Biochemist: The target is the GST C-terminal domain of rat maleylacetoacetate isomerase: DPQKRAIVRMISDLIASGIQPLQNLSVLKQVGQENQMPWAQKAITSGFNALEKILQSTAGKYCVGDEVSMADVCLAPQVANAERFKVDLSPYPTISHINKALLALEAFQVSHPCRQPDTPA

The starting design is a 64-residue minibinder: MSVVDQLRELRRRIRRNRPDYETVEREVVQFLFEHADASPEDRLRLKVLGKYFLESYQYFLANQ

Predicted structure:
Amino acid sequence: DPQKRAIVRMISDLIASGIQPLQNLSVLKQVGQENQMPWAQKAITSGFNALEKILQSTAGKYCVGDEVSMADVCLAPQVANAERFKVDLSPYPTISHINKALLALEAFQVSHPCRQPDTPA
Amino acid sequence: MSVVDQLRELRRRIRRNRPDYETVEREVVQFLFEHADASPEDRLRLKVLGKYFLESYQYFLANQ
Repeated sequence: DPQKRAIVRMISDLIASGIQPLQNLSVLKQVGQENQMPWAQKAITSGFNALEKILQSTAGKYCVGDEVSMADVCLAPQVANAERFKVDLSPYPTISHINKALLALEAFQVSHPCRQPDTPA
Repeated sequence: MSVVDQLRELRRRIRRNRPDYETVEREVVQFLFEHADASPEDRLRLKVLGKYFLESYQYFLANQ
């Protein structure tokens, strides 16, 4: 469905381009290790504010309706990253609900960093 | 060795050698392309694992 694909692409691009707190290594080196936490938190919070509102109109069980899409593939790692940077997720219940549903799926469980047998944090 | 295990092994090699992010991104994208004919379930696993790895790798490099 072309309209669903367009919505999925919009959400995926928002997460990948607009929310990622780590734009590239040069930005992180420029802000310094002490500033990475607040920088990442600001980027994530700004993006999650916009994303939460969009998802209120697009979401069903997952980001766009009830079928897993590329938007979900982008969302779950970004939520894990938000937790790594200790972002408070209480303002984002739609994001949190979707992430919880995704983490019930085997593909997202086996890929989650804390569940991989050979992975540090 | 499953395709997920192959991607995990690629991840281990990458973390050991610590190439720049652009190189890692190309290697992950190439790996996904090489497995485009895998089952829908395996393709989903690879996409998710790849995204988790790329997100965490930027953080890993920044904290070295």

How does it sit on the target?

Structural biologist: The structures and all effects on binding come from a prediction model's assessment of the interface, not from measurement. The binder's third helix does most of the work. Its L44, V48 and Y52 cover a largely nonpolar target surface that includes V73, P77, A107 and F108, while its Y59, L61 and A62 reach the target's F85, L25 and L28. The first helix adds hydrogen bonds through R8 and R11.

Biochemist: What happens with the candidate R12K+L44E+E55R+A62S?

Structural biologist: Binder R12 has no steady partner, L44 rests on target A107 and F108, E55 hydrogen-bonds to target Q20, and A62 meets target L28. This candidate is far less likely to bind, by the model. It has no reliable placement, so new contacts are unknown. A charge on the nonpolar patch under position 44 is one plausible cause.

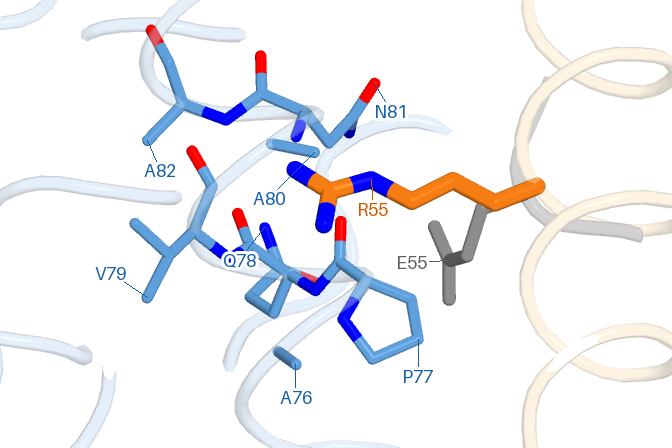
E55R, laid onto the earlier design's pose near target P77 and N81, with the old side chain gray, the new one orange and target residues blue. These views use one predicted model apiece and draw its polar contacts as dashes; a bond that most other predictions lack is treated as absent in the text.

Biochemist: What about R45K alone?

Structural biologist: Binder R45 forms a salt bridge with target E106 and leans on A107. The edit is computed to be neutral and is not kept. Lysine preserves both contacts, suggesting that either positive side chain serves.

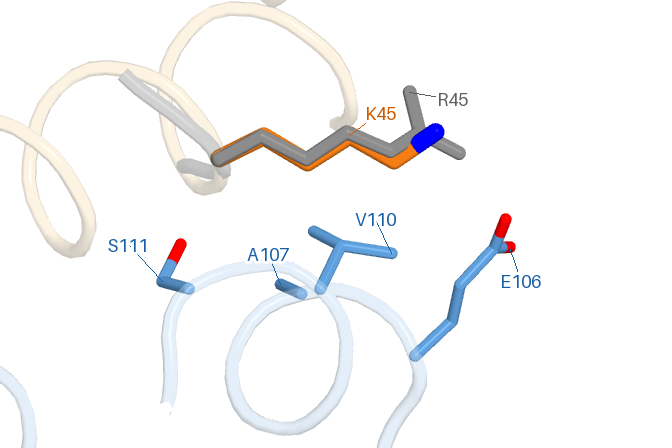
R45K beside target E106 and A107.

Biochemist: And L49S?

Structural biologist: Binder L49 lies against target S111 and hydrogen-bonds to it through the backbone. By the model, binding is about as likely as before, so leucine stays. Serine keeps the backbone bond and adds another hydrogen bond to S111, perhaps offsetting the lost packing.

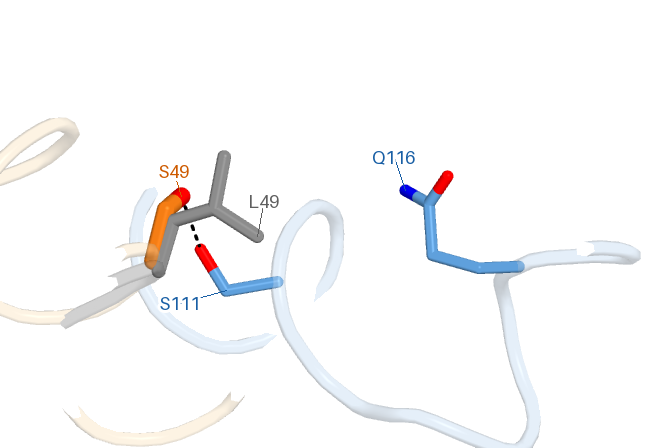
L49S with target S111 and Q116.

Biochemist: How does E55V+S56D fare?

Structural biologist: Binder E55 has its hydrogen bond to target Q20, and S56 only grazes target R84. The pair is computed to be favorable and gives the best design so far. Valine settles against target P77 and N81, while aspartate forms a salt bridge with R84. Either the packing or the charge pairing could account for the gain.

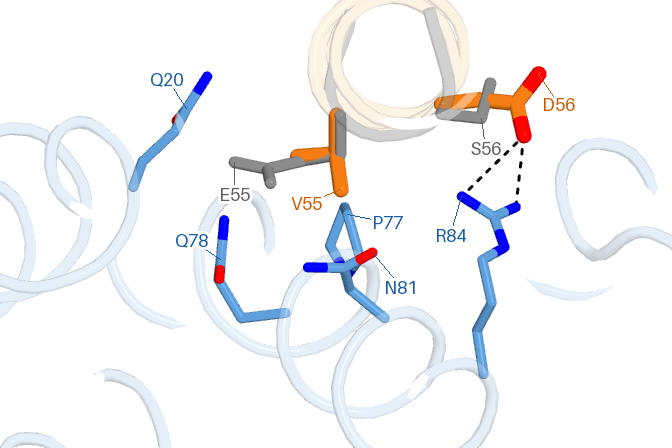
E55V+S56D among target Q20, P77, N81 and R84.

Biochemist: Building on that, what does Y21I+R45Y+L61I do?

Structural biologist: Y21, on the binder's second helix, brushes target Q20; R45 pairs with target E106, and L61 touches target L25. Binding becomes much less likely, by the model, and no dependable pose emerges. Tyrosine cannot replace the salt bridge, which may contribute, though the other edits could matter too.

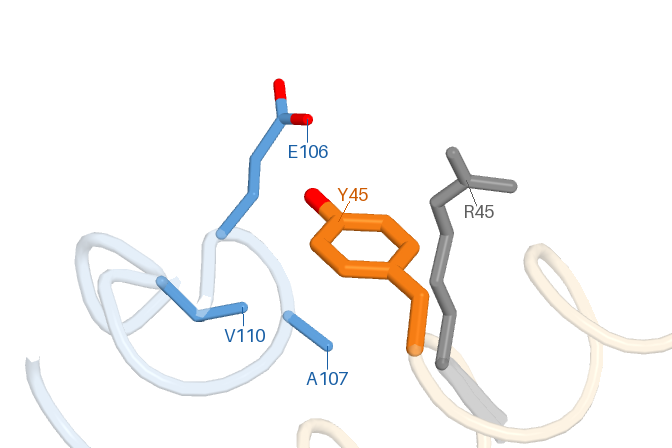
R45Y near target E106, A107 and V110.

Biochemist: And R8K+Y52E+D56A+L61E?

Structural biologist: Binder R8 bonds to the backbone of target V110, and Y52 nestles among target A76, P77, S111, H112 and P113. D56 and L61 meet target R84 and L25. The combination is computed to be strongly unfavorable, with no trustworthy placement. Exchanging a well-packed ring for a carboxylate while deleting a salt bridge probably costs too much.

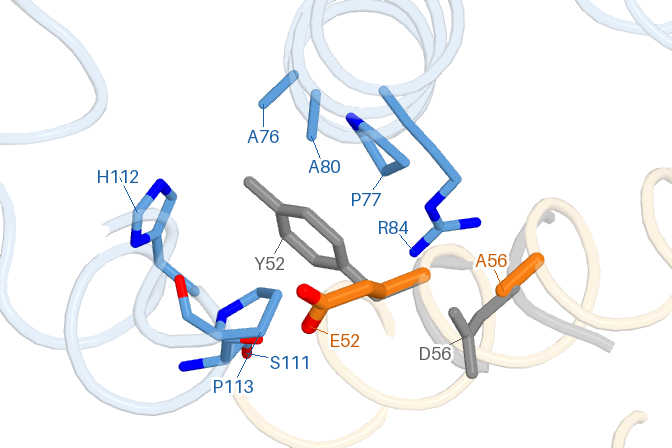
Y52E+D56A, laid onto the earlier design's pose, with target P77, R84 and H112.

Biochemist: What does L49M do?

Structural biologist: The leucine still has its packing and backbone bond to target S111. With methionine, the design is more likely to bind, by the model, and the edit is carried forward. The backbone bond persists and no new partner appears, so the contacts don't explain the gain.

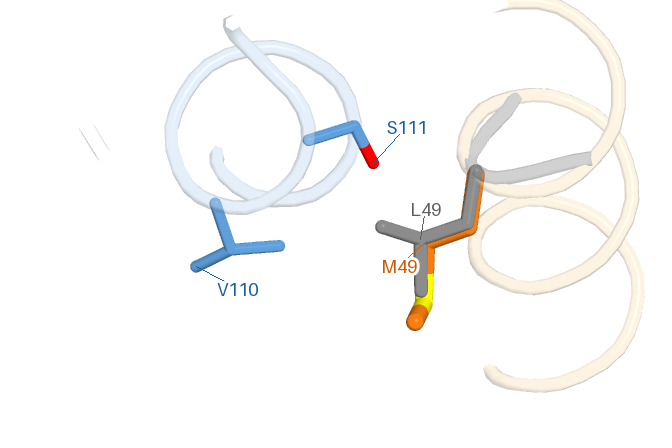
L49M next to target V110 and S111.

Biochemist: How about R12N+R45G+L54K+N63D?

Structural biologist: Binder R12 now touches target D118, R45 bridges to target E106, and L54 and N63 skim target Q20 and Q36. By the model, this candidate is far less likely to bind. Its pose is uncertain. Glycine removes the charge at position 45 and tends to loosen helices, a possible explanation that these combined edits can't establish.

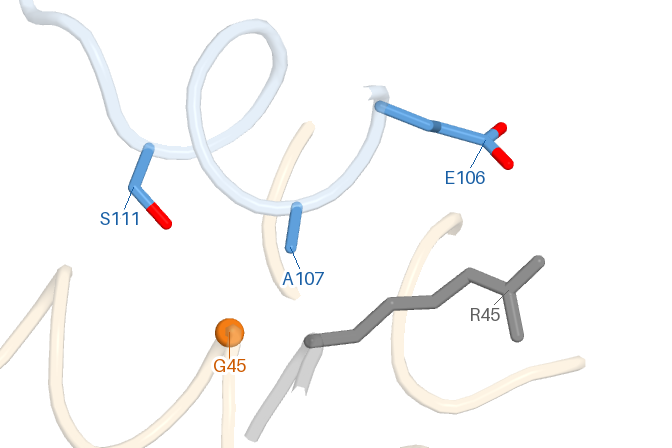
R45G facing target E106, A107 and S111.

Biochemist: What comes of L44M+Y52M+Y59W+A62W?

Structural biologist: Binder L44 sits on target A107, Y52 in the site around target P77 and H112, Y59 on target R84 and F85, and A62 on target L28. The set is computed to be unfavorable. M44 shifts to target V68, W59 keeps its partners, and W62 adds target L25 and F85. M52, however, retains only P77 and H112, so losing the ring may outweigh the added packing.

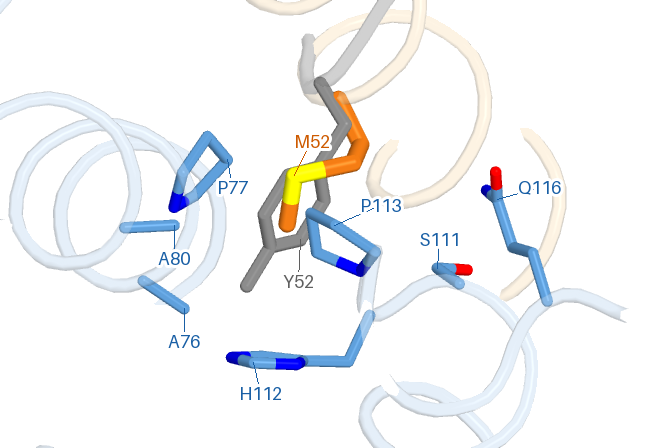
Y52M amid target A76, P77, H112 and P113.

Biochemist: And the single edit T23E?

Structural biologist: T23, on the binder's second helix, has no lasting contact with the target. The edit makes binding less likely, by the model. Glutamate finds no partner either, leaving the result unexplained by contacts.

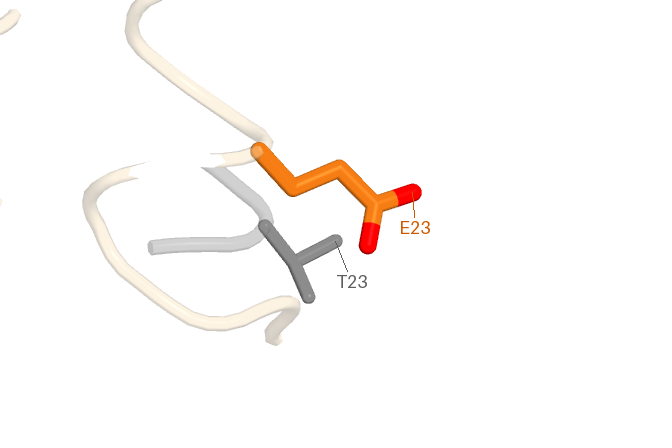
T23E, with no target residue close enough to be drawn.

Biochemist: What about K47Q+K51A?

Structural biologist: Binder K47 just reaches target V73, while K51 lies along target V73, C74 and P77. The computed outcome is essentially unchanged, and the pair is not adopted. Glutamine contacts target M70 and V73, and alanine keeps V73. The changes may cancel, or neither lysine may matter much.

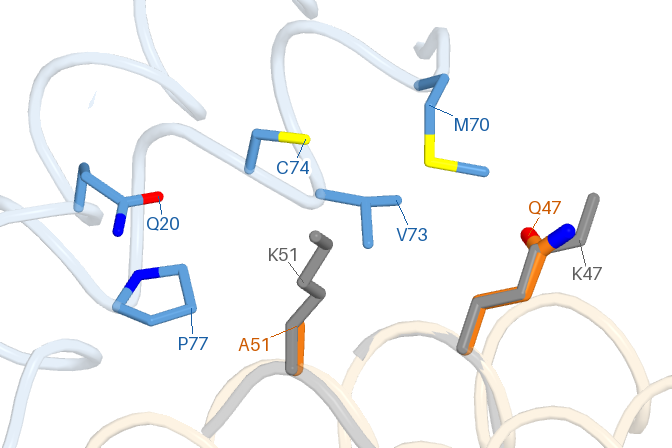
K47Q+K51A by target M70, V73, C74 and P77.

Biochemist: How does Y21A+R45K+K47M compare?

Structural biologist: In the best design so far, Y21 hydrogen-bonds to target Q20, R45 pairs with target E106, and K47 grazes target V73. These edits are computed to be very unfavorable. Alanine loses Q20, lysine keeps the bridge, and methionine touches target M70. Since R45K alone is neutral, suspicion falls on the lost tyrosine, although K47M isn't excluded.

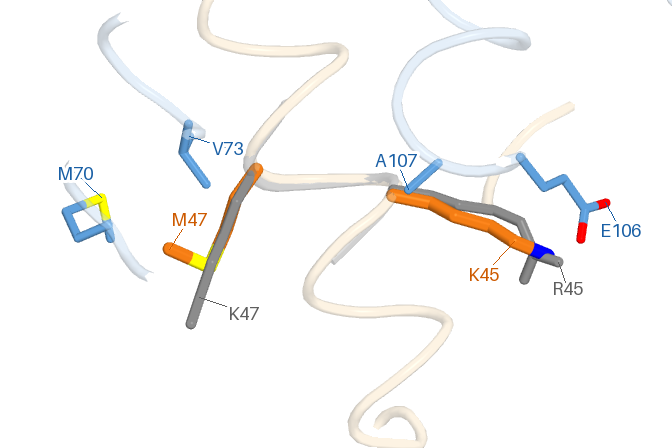
R45K+K47M with target M70, V73, E106 and A107.

Biochemist: And E25R+R45K+Q58E+N63Q?

Structural biologist: Binder E25 has no regular partner, R45 holds its bridge, Q58 rests on target N24, and N63 lightly touches target Q36. The candidate is more likely to bind, by the model, and becomes the best design so far. R25 remains without a partner and K45 keeps target E106. E58 contacts target L22 and Q23, bonding to the latter's backbone, and the longer Q63 hydrogen-bonds to Q36. Those new bonds plausibly help, but neither is tested alone.

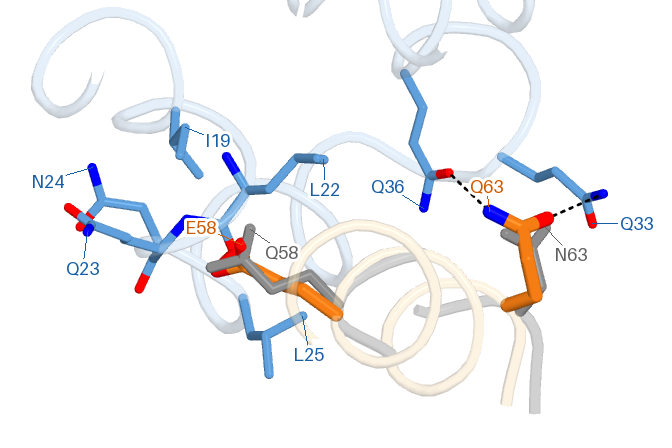
Q58E+N63Q near target L22, Q23, N24 and Q36.

Biochemist: From there, what does R11E+K47L+Y52R do?

Structural biologist: Binder R11 engages target Q116 and forms a salt bridge with D118. K47 skims target V73, and Y52 fills its usual site. The result is computed to be highly unfavorable. E11 loses its partners, and L47 makes only glancing contact. R52 keeps target P77 and S111 but brings positive charge near target R84, so repulsion and reduced packing are likely contributors.

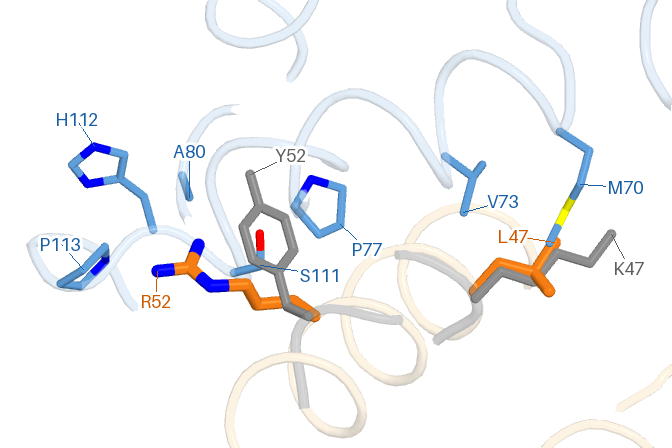
K47L+Y52R with target M70, V73, P77 and S111.

Biochemist: What about R15K+K45Q?

Structural biologist: Binder R15 hardly reaches target D118, whereas K45 pairs with target E106 and touches A107. By the model, this one is less likely to bind. K15 has no steady contact and Q45 retains only A107. That fits a preference for positive charge at position 45, though R15K may share the cost.

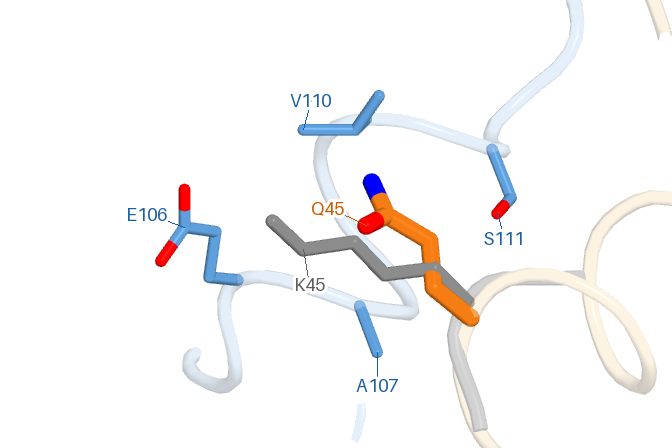
K45Q opposite target E106 and A107.

Biochemist: And R12F+V55L+Y59F?

Structural biologist: Binder R12 touches target D118, V55 meets target N81, and Y59 lies on target R84 and F85. Together the edits are computed to be unfavorable. F12 loses contact, L55 moves to target Q20 and P77, and F59 adds target L22. Binder R11 also loses its bridge to D118, and K51 its contact with target V73. Bulkier leucine might shift the helix, but its effect isn't isolated.

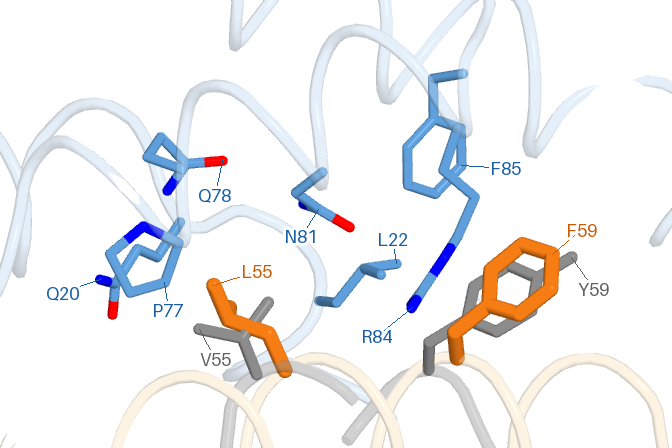
V55L+Y59F among target Q20, L22, P77, R84 and F85.

Biochemist: How does R11L+E27M+K51A turn out?

Structural biologist: Binder R11 holds target Q116 and D118, E27 has no stable partner, and K51 touches target V73. Binding is more likely, by the model, so these edits are kept. Neither L11 nor M27 makes steady contact, and alanine still meets V73. The contacts don't explain the improvement, though they suggest R11's interactions are dispensable.

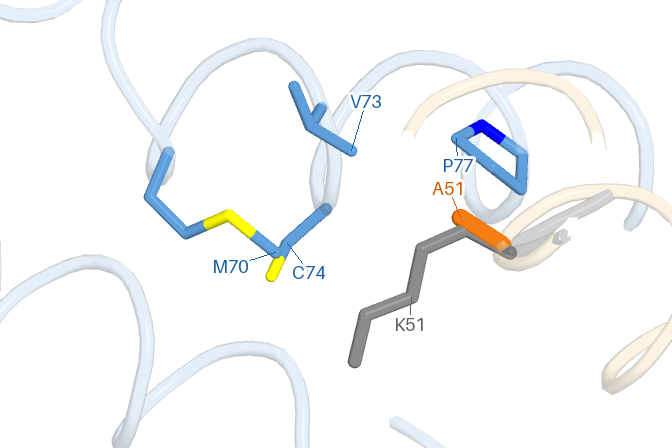
K51A beside target V73, C74 and P77.

Biochemist: Which design is best overall?

Structural biologist: That one, carrying R11L+E25R+E27M+R45K+L49M+K51A+E55V+S56D+Q58E+N63Q. By the model, it is far more likely to bind than the start, and its interface is predicted with confidence.

Its sequence is: MSVVDQLRELLRRIRRNRPDYETVRRMVVQFLFEHADASPEDRLKLKVMGAYFLVDYEYFLAQQ

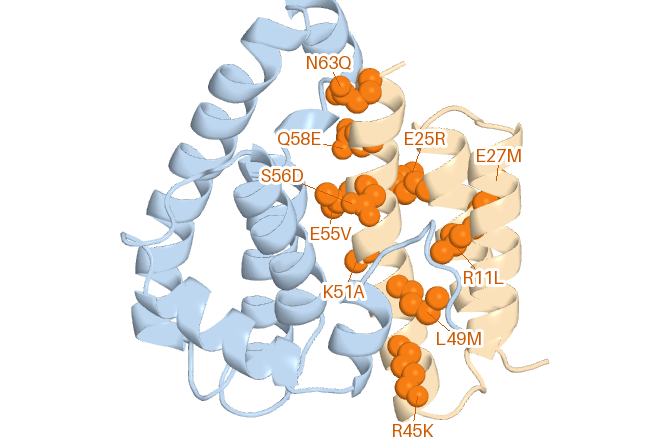
The whole final complex, with the target pale blue, the binder pale orange and side chains that differ from the start as orange spheres.

Biochemist: So what does this target want from a binder?

Structural biologist: The predictions favor a helix with a nonpolar center and well-matched polar edges. Binder L44, V48, A51, Y52 and V55 cover the target surface around V68, V73, P77 and F108, and methionine is preferred at 49, beside target S111. Binder Y59, L61 and A62 extend the packing to target F85, L25 and L28.

Around that center, they favor lysine or arginine at 45 for target E106, aspartate at 56 for target R84 and R115, and hydrogen-bonding side chains at 21 for target Q20 and at 63 for target Q33 and Q36. Glutamate at 58 lies against target Q23.

They argue against replacing binder Y52 or Y21, removing the positive charge at 45, or putting a charge at 44. Most of those preferences come from combined edits, so they remain inferences about individual positions.